Engineer: I have two sequences here, each numbered straight through from its first residue.
Target, the antitoxin VbhA domain-containing protein from Suttonella indologenes, possibly one domain of it: MTASPITAKEKRIRLIAVNQVLNVIRGKGYEPSPAMRAAYDRYINGEIEWDMCKELVKKIAAKESQQNKSISGK
Starting binder, a nanobody: DVQLVESGGGLVQAGGSLRLSCAASGFTFSKFVMYWGRQAPGKGREWVSGIDPSGGETAYASSVKGRFTISRDNAKNTLYLQMNNLKPEDTALYYCVKMDFGDDDDGGYYWPDMYWGQGTQVTVSS

Structure prediction before any mutation:
């Protein structure tokens, strides 16, 4: 992946914001999957913006929910 | 309920200045990273600036660095954007943005989300 030109200050701000979300998730007893952590890291490093990060995480969550659910429904 | 109400937009000539305000309610404002975002006509939403909960660390998009200053007053639950040396390309609807999260009861997943205000229009004439 190609590194983004965003500044270290912006990366730190993005990291703080992402960590606030992740702390809520961990407080609910869940650890984000490696794929989700990779998407957040791409946002933090400036490779993607928040709208793309949100869409990637939603897709990952949906895929993982299907993989982790019983085969009874679909 | 989270509410973000932006104000301070208007029509200004290139080279001019505006100061935007965002009144926040429905959450503990001082605990959250806050952002300014904007959407120019015919374009997608763009991150403009961010500020940590204390106000001690700030960051800017390269297109506005040196011209815009983000600040916050945690006692007044208010976020600010001082915009100097405005250019026609700064014309946009400007949004106050709070990081938040969504959930998915199916599997208990949570993901990042953002709460956007209604926006305040900034128009910079040449």
């Amino acid at each position: 992946m190609t590194a983004s030109p965003i500044t270290a200050k912006e990366k730190r701000i993005r990291l703080i914001a992402v960590n606030q979300v992740l702390n809520v998730i961990r407080g609910k007893g869940y650890e984000p999957s490696p794929a989700m952590r990779a998407a957040y890291d791409r946002y933090i490093n400036g490779e993607i913006e928040w709208d793309m990060c949100k869409e990637l995480v939603k897709k990952i969550a949906a895929k993982e929910s299907q993989q982790n659910k019983s085969i009874s429904g679909k | 309920d989270v509410q973000l109400v932006e104000s301070g937009g208007g029509l200004v000539q290139a080279g001019g200045s505006l100061r935007l305000s965002c009144a926040a309610s429905g959450f503990t404002f001082s605990k959250f990273v806050m952002y300014w975002g904007r959407q120019a006509p015919g374009k997608g939403r763009e991150w403009v600036s961010g500020i940590d909960p204390s106000g001690g660390e700030t960051a800017y998009a390269s297109s506005v660095k040196g011209r815009f200053t983000i600040s916050r007053d945690n006692a007044k639950n208010t976020l600010y954007l001082q915009m100097n040396n405005l250019k026609p390309e700064d014309t946009a609807l400007y949004y106050c943005v709070k990081m938040d999260f969504g959930d998915d009861d199916d599997g208990g997943y949570y993901w990042p989300d953002m709460y956007w205000g209604q926006g305040t229009q900034v128009t910079v004439s040449s």
What does the site look like?

Analyst: It is mostly helical. The target offers a nonpolar surface, including Ile13, Ile16, Ala17, Val21, Val24 and Ile25, with the aromatic residues Tyr40, Tyr43 and Trp50 nearby. Charged residues surround it: Lys9, Glu10, Arg12, Lys28, Asp51, Lys54 and Glu64. The nanobody's CDR1 and CDR2 lie mainly against the stretch from Lys9 to Gln20, while its long CDR3 covers much of the rest. Nothing here has been measured in a laboratory: the structures are computed, and each effect is called from how a structure prediction model rates the interface.

Engineer: The first step is in CDR3: Asp113→Trp. What changes?

Analyst: The replacement is expected to bind about as well as the start, so the start remains the running best. Asp113 forms a salt bridge with the target's Lys54. Trp113 gives that up but still lies against Lys54, and the binder's Tyr110 picks up the target's Tyr30. Perhaps the broad aromatic surface makes up for the lost charge pair.

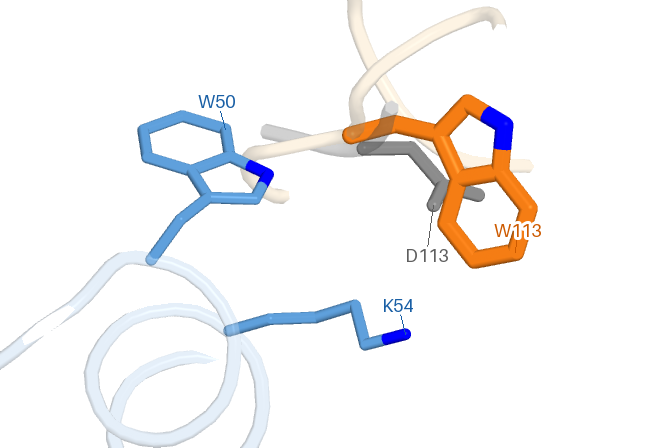
Asp113→Trp near the target's Trp50 and Lys54, with the old side chain gray, the new one orange and the target's residues blue. Throughout, dashed lines are the polar contacts of just the one model drawn; the text counts only contacts that most of the models share.

Engineer: Next, two CDR3 replacements on the start: Phe101→Arg + Asp113→Ile.

Analyst: This pair is predicted to destabilize the complex severely, and the start stays in place. Phe101 rests on the target's Val24, and Asp113 pairs with Lys54. With both replaced, the model settles on no reliable placement, so there are no new contacts to interpret. Arginine brings charge to a nonpolar spot and isoleucine cannot pair with Lys54; either could contribute, but the step doesn't separate them.

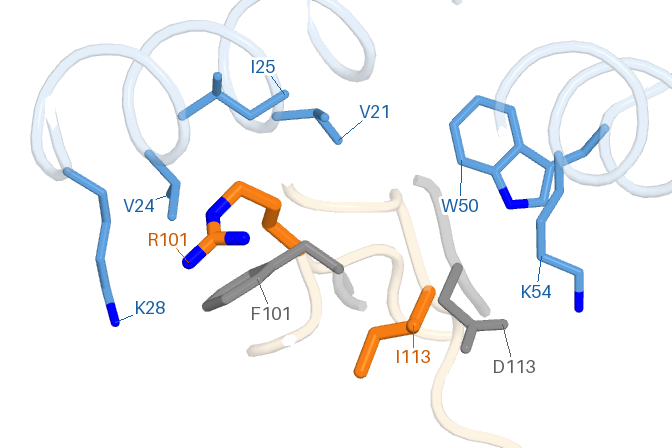
Phe101→Arg and Asp113→Ile, with the target's Val21, Val24, Ile25, Lys28, Trp50 and Lys54.

Engineer: Now CDR2, again from the start: Glu57→Thr.

Analyst: A stronger binder is expected, and Thr57 is carried forward. Glu57 touches the target's Arg12 and Ile13 and forms a salt bridge with Arg12. Thr57 loses that bridge and sits against Lys9 and Ile13 instead. A small, uncharged side chain may simply suit the ground beside Ile13 better. Elsewhere, the binder's Tyr35 gains Ile13 and its Trp111 gains Ala61.

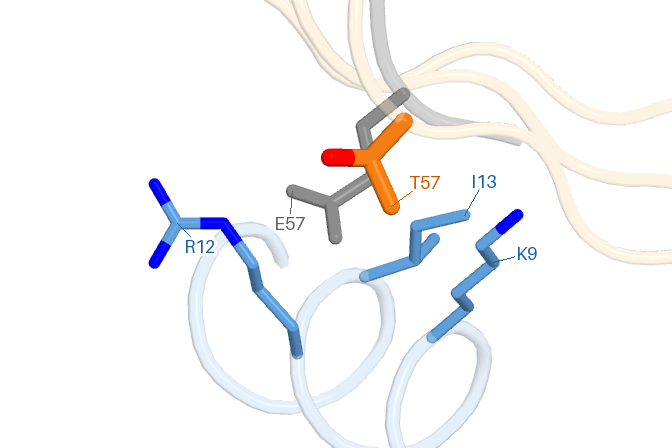
Glu57→Thr beside the target's Lys9, Arg12 and Ile13.

Engineer: With Thr57 in place, the next step is Met114→Lys, near the end of CDR3.

Analyst: It is expected to be a much weaker binder, so it is dropped. Met114 lies against the target's Trp50. Lys114 keeps that contact and even adds a salt bridge with the target's Asp51, so the listed contacts don't account for the loss. One possibility is that placing a charged side chain against Trp50 costs more than the new bridge returns.

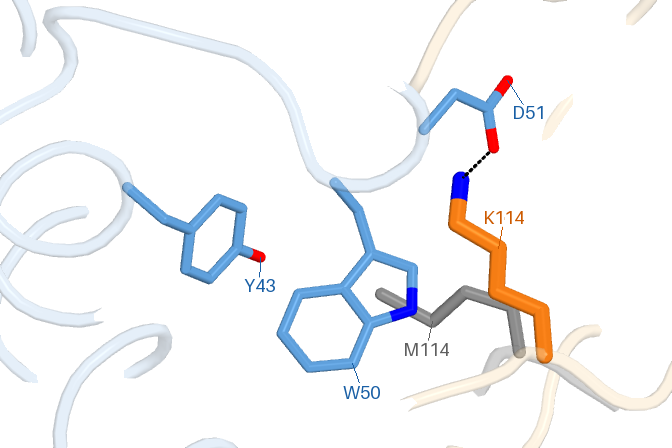
Met114→Lys, with the target's Tyr43, Trp50 and Asp51.

Engineer: What about Phe101→Tyr alone?

Analyst: No real change is predicted, and the running best stands. Phe101 now touches the target's Val21, Val24 and Ile25. Tyr101 keeps Val24, reaches Lys28 and hydrogen-bonds to it, but loses the other two. Around it, the binder's Tyr109 gains a hydrogen bond to Asn68, while its Pro112 loses Val21. The added polar contact and the lost nonpolar ones may roughly cancel.

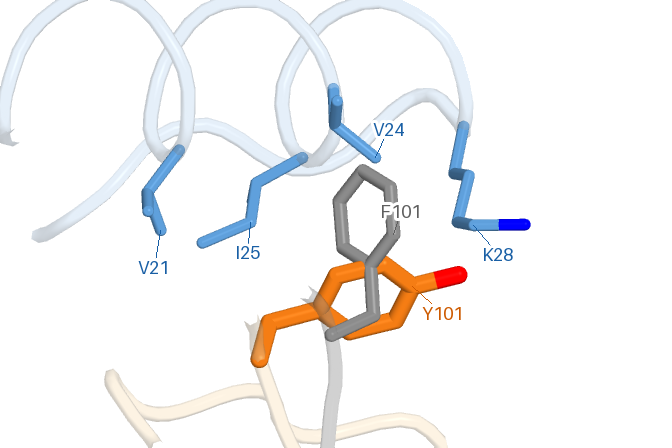
Phe101→Tyr, with the target's Val21, Val24, Ile25 and Lys28.

Engineer: And its neighbor, Asp100→Val?

Analyst: The complex is predicted to be neither stabilized nor destabilized, and the replacement is not kept. Asp100 only grazes the target's Val21, and Val100 does the same, while the binder's Phe101 loses its own contact with Val21. A side chain with so little contact probably has little influence, whichever of these two it is.

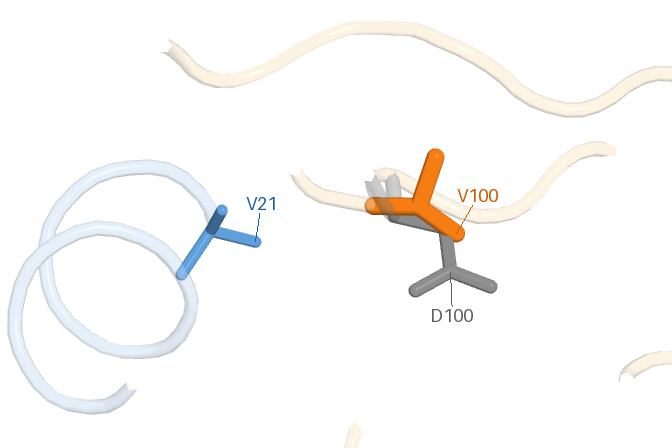
Asp100→Val beside the target's Val21.

Engineer: The next step spans CDR1 and CDR3: Lys31→Asp + Asp100→Ser + Phe101→Tyr.

Analyst: Together they are predicted to stabilize the complex, and all three are carried forward. Residue 31 hydrogen-bonds to the target's Gln20 through its backbone, and that bond survives the change of side chain. Ser100 remains at the margin, near Val21 and Trp50. Tyr101 touches Val24, Ile25 and Lys28, with a hydrogen bond to Lys28. Since Phe101→Tyr alone came out even, the gain seems to need one or both of the others, but the contacts don't show which.

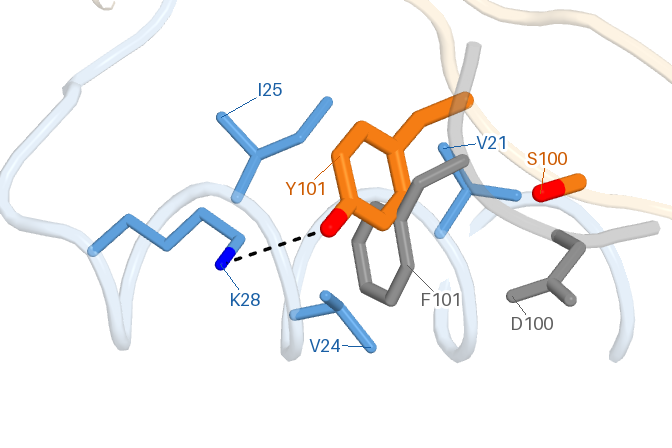
Phe101→Tyr and Asp100→Ser, with the target's Val21, Val24, Ile25 and Lys28.

Engineer: On that new running best, CDR3 takes Tyr110→Leu + Asp113→Ser.

Analyst: A much weaker binder is expected, and neither is kept. Tyr110 spans the target's Ile25, Lys28 and Tyr30; Leu110 holds only Tyr30. Asp113 has a salt bridge with Lys54 and a backbone hydrogen bond to Trp50, whereas Ser113 hardly meets either residue. The smaller side chains probably leave too much uncovered, though the two effects can't be told apart.

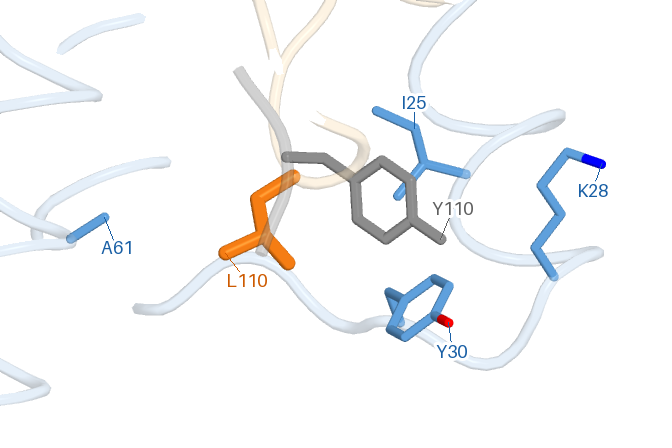
Tyr110→Leu, with the target's Ile25, Lys28, Tyr30 and Ala61.

Engineer: Then Pro112→Leu, also in CDR3?

Analyst: This one is predicted to stabilize the complex, and Leu112 joins the running best. Pro112 touches the target's Tyr40, Trp50, Cys53, Lys54 and Val57. Leu112 moves to Val18, Val21, Leu22 and Tyr40, and its backbone hydrogen-bonds to Tyr40. The binder's Met99 gains Val18 and Val21, and its Tyr101 gains Val21. A nonpolar leucine plausibly suits this cluster of nonpolar residues, enough to outweigh the lost contacts of Trp111 with Lys54 and Lys58.

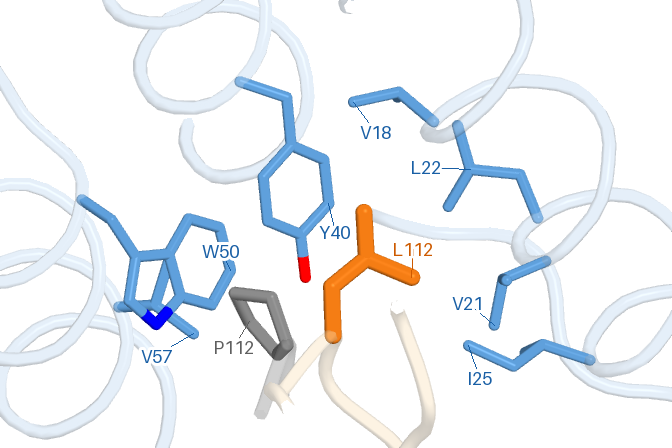
Pro112→Leu, with the target's Val18, Val21, Leu22, Ile25, Tyr40, Trp50 and Val57.

Engineer: The following step combines Gly50→Leu in CDR2 with two in CDR3: Gly50→Leu + Tyr110→Phe + Leu112→Pro.

Analyst: The combination is expected to bind far more weakly, and the running best is unchanged. Gly50 barely meets the target's Ile13, Tyr110 covers Ile25, Lys28 and Tyr30, and Leu112 holds the Val18 to Leu22 cluster. Afterwards none of the three has a dependable modelled position. Returning to proline undoes the previous gain, which may be part of the answer, but the shares of the other two are unknown.

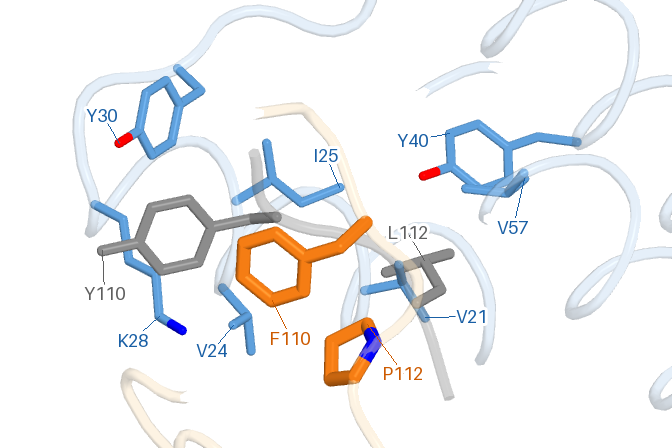
Tyr110→Phe and Leu112→Pro, with the target's Val21, Val24, Ile25, Lys28, Tyr30, Tyr40 and Val57.

Engineer: Now Thr58→Trp + Tyr101→Ile, one in CDR2 and one in CDR3.

Analyst: Weaker binding is predicted, so both are set aside. Thr58 is marginal, close to the target's Lys9 and Ile13, and the much larger Trp58 gains nothing there. Tyr101 touches Val21, Val24, Ile25 and Lys28; Ile101 loses Val21. The binder's Tyr109 also swaps a hydrogen bond to Glu64 for one to Asn68. Losing the aromatic ring at 101 may matter, but the pair shares the result.

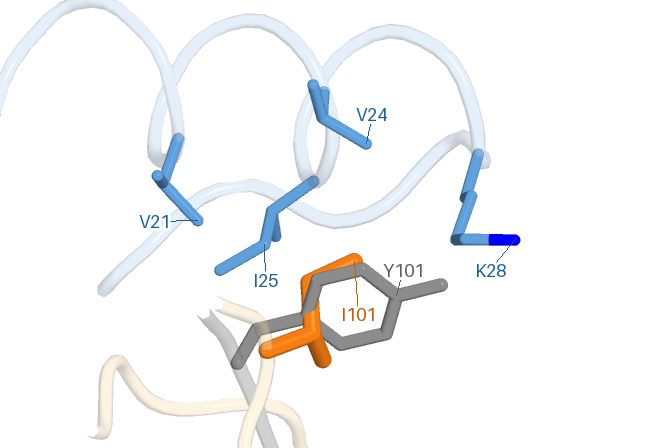
Tyr101→Ile, with the target's Val21, Val24, Ile25 and Lys28.

Engineer: CDR1 is next: Phe32→Tyr + Tyr35→Trp.

Analyst: The pair is expected to be a stronger binder, and both are carried forward. Tyr32 keeps the contact Phe32 has with the target's Gln20. Trp35 keeps Tyr35's contact with Ile13 and adds Ala17. A larger aromatic side chain covering more nonpolar surface is a reasonable explanation, though Tyr32 may contribute too.

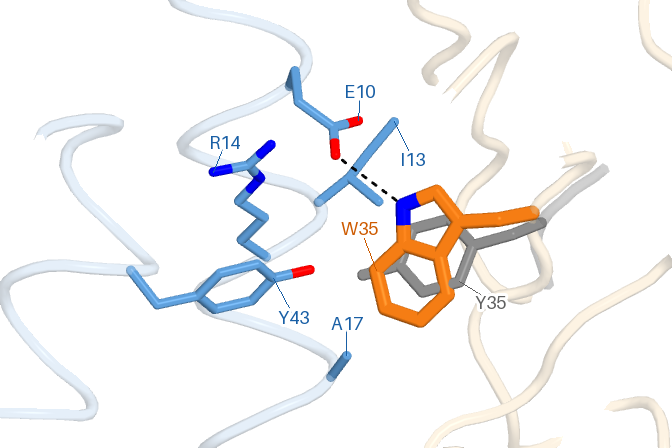
Tyr35→Trp, with the target's Glu10, Ile13, Arg14, Ala17 and Tyr43.

Engineer: What do Thr57→Leu + Tyr101→Arg do to that design?

Analyst: They are predicted to destabilize the complex, and the running best holds. Leu57 keeps Thr57's contacts with the target's Lys9 and Ile13 and adds Arg12. Arg101 keeps Ile25 and Lys28 but loses Val21 and Val24, while the binder's Tyr109 loses Met36 and its hydrogen bond to Glu64. A positive charge beside Lys28 and nonpolar residues looks like a poor match, but Leu57 can't be cleared.

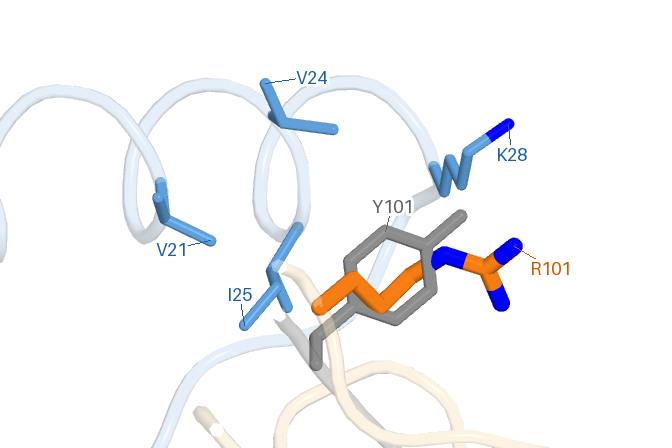
Tyr101→Arg, with the target's Val21, Val24, Ile25 and Lys28.

Engineer: Back in CDR3: Ser100→His + Leu112→Phe.

Analyst: Binding is expected to be much weaker, and the modelled binder shifts its position on the target. Neither replacement is kept. Ser100 only brushes Val21, and His100 finds no lasting contact. Phe112 touches the target's Val21, Val24 and Ile25 but gives up Val18, Leu22 and Tyr40, and its backbone hydrogen bond moves from Tyr40 to Trp50. Phenylalanine may be too large for leucine's place, although His100 changes at the same time.

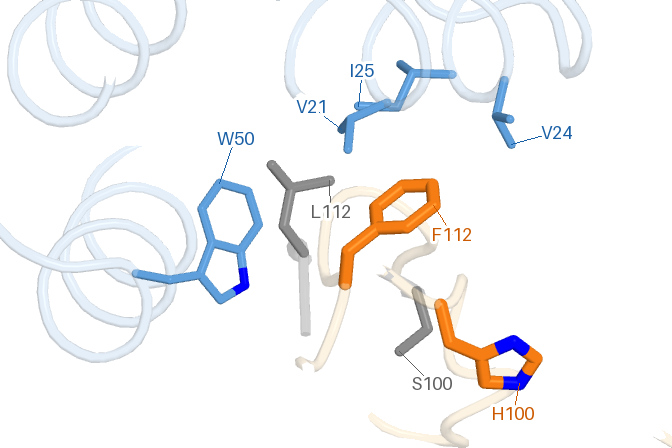
Leu112→Phe and Ser100→His, the old binder laid onto the new pose, with the target's Val21, Val24, Ile25 and Trp50.

Engineer: And Thr58→Tyr by itself, in CDR2?

Analyst: Predicted binding is about level, so Thr58 stays. Tyr58, like threonine, has only marginal contact with the target's Lys9 and Ile13. The binder's Tyr101 gains a hydrogen bond to Lys28, with no visible benefit overall. The position probably sits too far out for a larger side chain to help much.

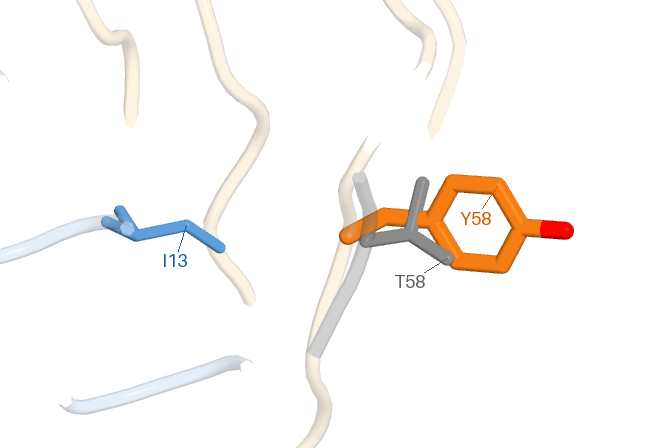
Thr58→Tyr beside the target's Ile13.

Engineer: Leu112→Met is the next replacement.

Analyst: It is expected to be a weaker binder, and leucine remains. Met112 keeps every contact of Leu112, with the target's Val18, Val21, Leu22 and Tyr40, including the backbone hydrogen bond to Tyr40, and adds Trp50. Its own contacts therefore don't explain the drop. Losses nearby might: the binder's Tyr109 loses its hydrogen bond to Glu64, and its Trp111 loses Val57.

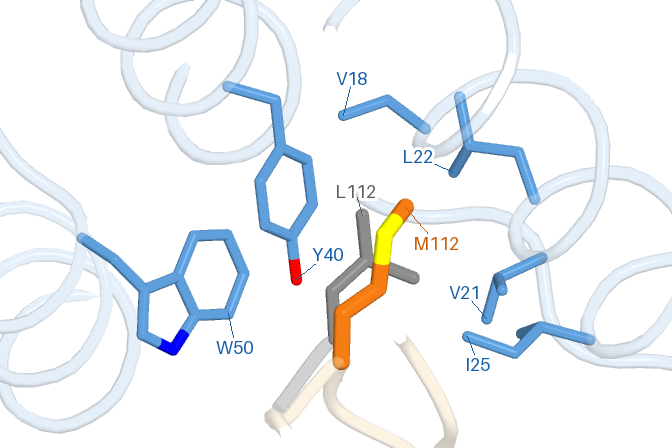
Leu112→Met, with the target's Val18, Val21, Leu22, Ile25, Tyr40 and Trp50.

Engineer: At the same position, Leu112→Ser?

Analyst: This replacement is predicted to destabilize the complex badly, and it is rejected. Ser112 touches only the target's Val21, and its backbone hydrogen bond goes to Trp50 instead of Tyr40. The binder's Met99 loses Val18 and its Tyr32 loses Gln20, while new contacts from Tyr110 don't compensate. A small, polar side chain likely cannot fill leucine's nonpolar role.

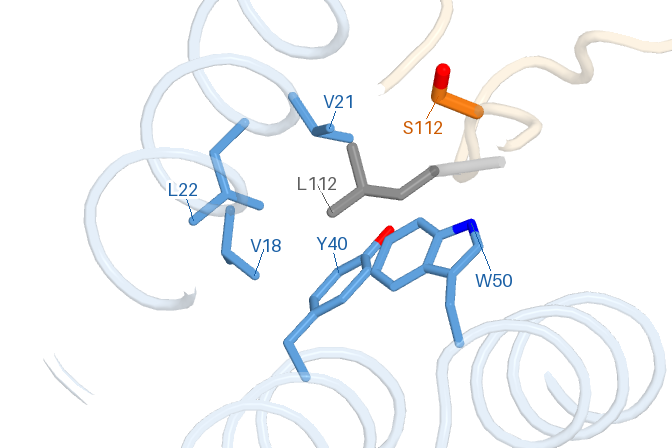
Leu112→Ser, with the target's Val18, Val21, Leu22, Tyr40 and Trp50.

Engineer: Then Val33→Ile + Ser100→Met + Tyr110→Ile, across CDR1 and CDR3?

Analyst: The trio is expected to be a weaker binder, and none is carried forward. Ile33 repeats Val33's contacts with the target's Ile13, Ile16 and Ala17. Met100 still only skims Val21. Ile110 keeps Ile25 and Tyr30 but loses Lys28, and the binder's Pro53 loses Ile16. The missing aromatic ring at 110 is a plausible cause, but the step doesn't isolate it.

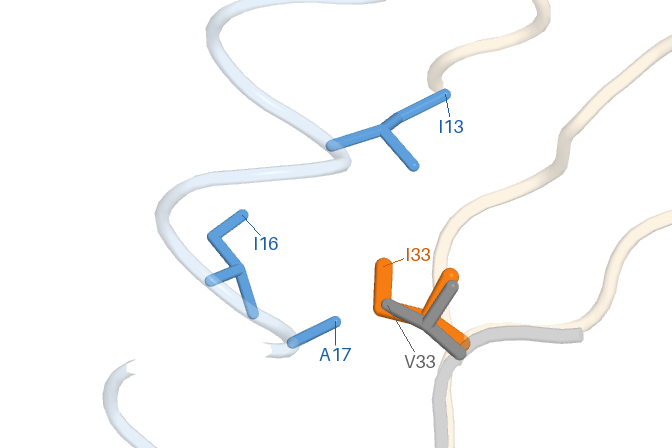
Val33→Ile, with the target's Ile13, Ile16 and Ala17.

Engineer: Which design stands at the end, and what does it carry?

Analyst: The best is the one reached with Phe32→Tyr + Tyr35→Trp. Relative to the start it also carries Lys31→Asp, Glu57→Thr, Asp100→Ser, Phe101→Tyr and Pro112→Leu. It is predicted to be a far stronger binder than the start, with a confidently modelled interface.
Final design: DVQLVESGGGLVQAGGSLRLSCAASGFTFSDYVMWWGRQAPGKGREWVSGIDPSGGTTAYASSVKGRFTISRDNAKNTLYLQMNNLKPEDTALYYCVKMSYGDDDDGGYYWLDMYWGQGTQVTVSS

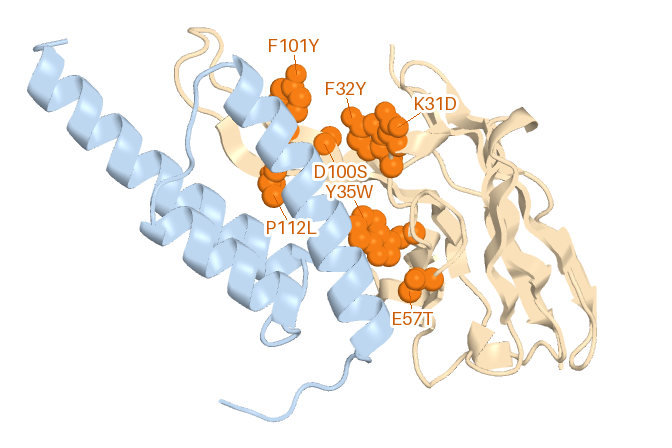
The whole final complex, target pale blue and binder pale orange, with the side chains that differ from the start as orange spheres.

Engineer: So what does this target want from a binder?

Analyst: The predictions favor nonpolar and aromatic side chains across the helical surface, with polar contacts at its edges. Position 112 is the clearest case: leucine, set among Val18, Val21, Leu22 and Tyr40, is preferred to proline, methionine and serine, and phenylalanine fails in a pair. At 101, an aromatic residue is the safer choice. Tyrosine and phenylalanine come out even when compared directly, while arginine and isoleucine appear only in weakened combinations. Tyr110 is also worth keeping over Ile25, Lys28 and Tyr30, since every combination that replaces it loses, though none tests it alone.

In CDR1, Val33 and a large aromatic at 35 suit Ile13 and Ala17, with Trp35's credit shared with Tyr32. At 57, small, neutral threonine is favored over glutamate despite the lost salt bridge; leucine there is unresolved. Met114 should stay against Trp50, because lysine is predicted to cost a great deal even with a new salt bridge. Asp113 can pair with Lys54, but tryptophan matches it in the starting design, so that bridge is not clearly essential. Positions 58 and 100 barely meet the target, and single replacements there change little. The main things to avoid are charge placed against the nonpolar surface, small or polar side chains at 112, and trusting a new contact to mean a better binder.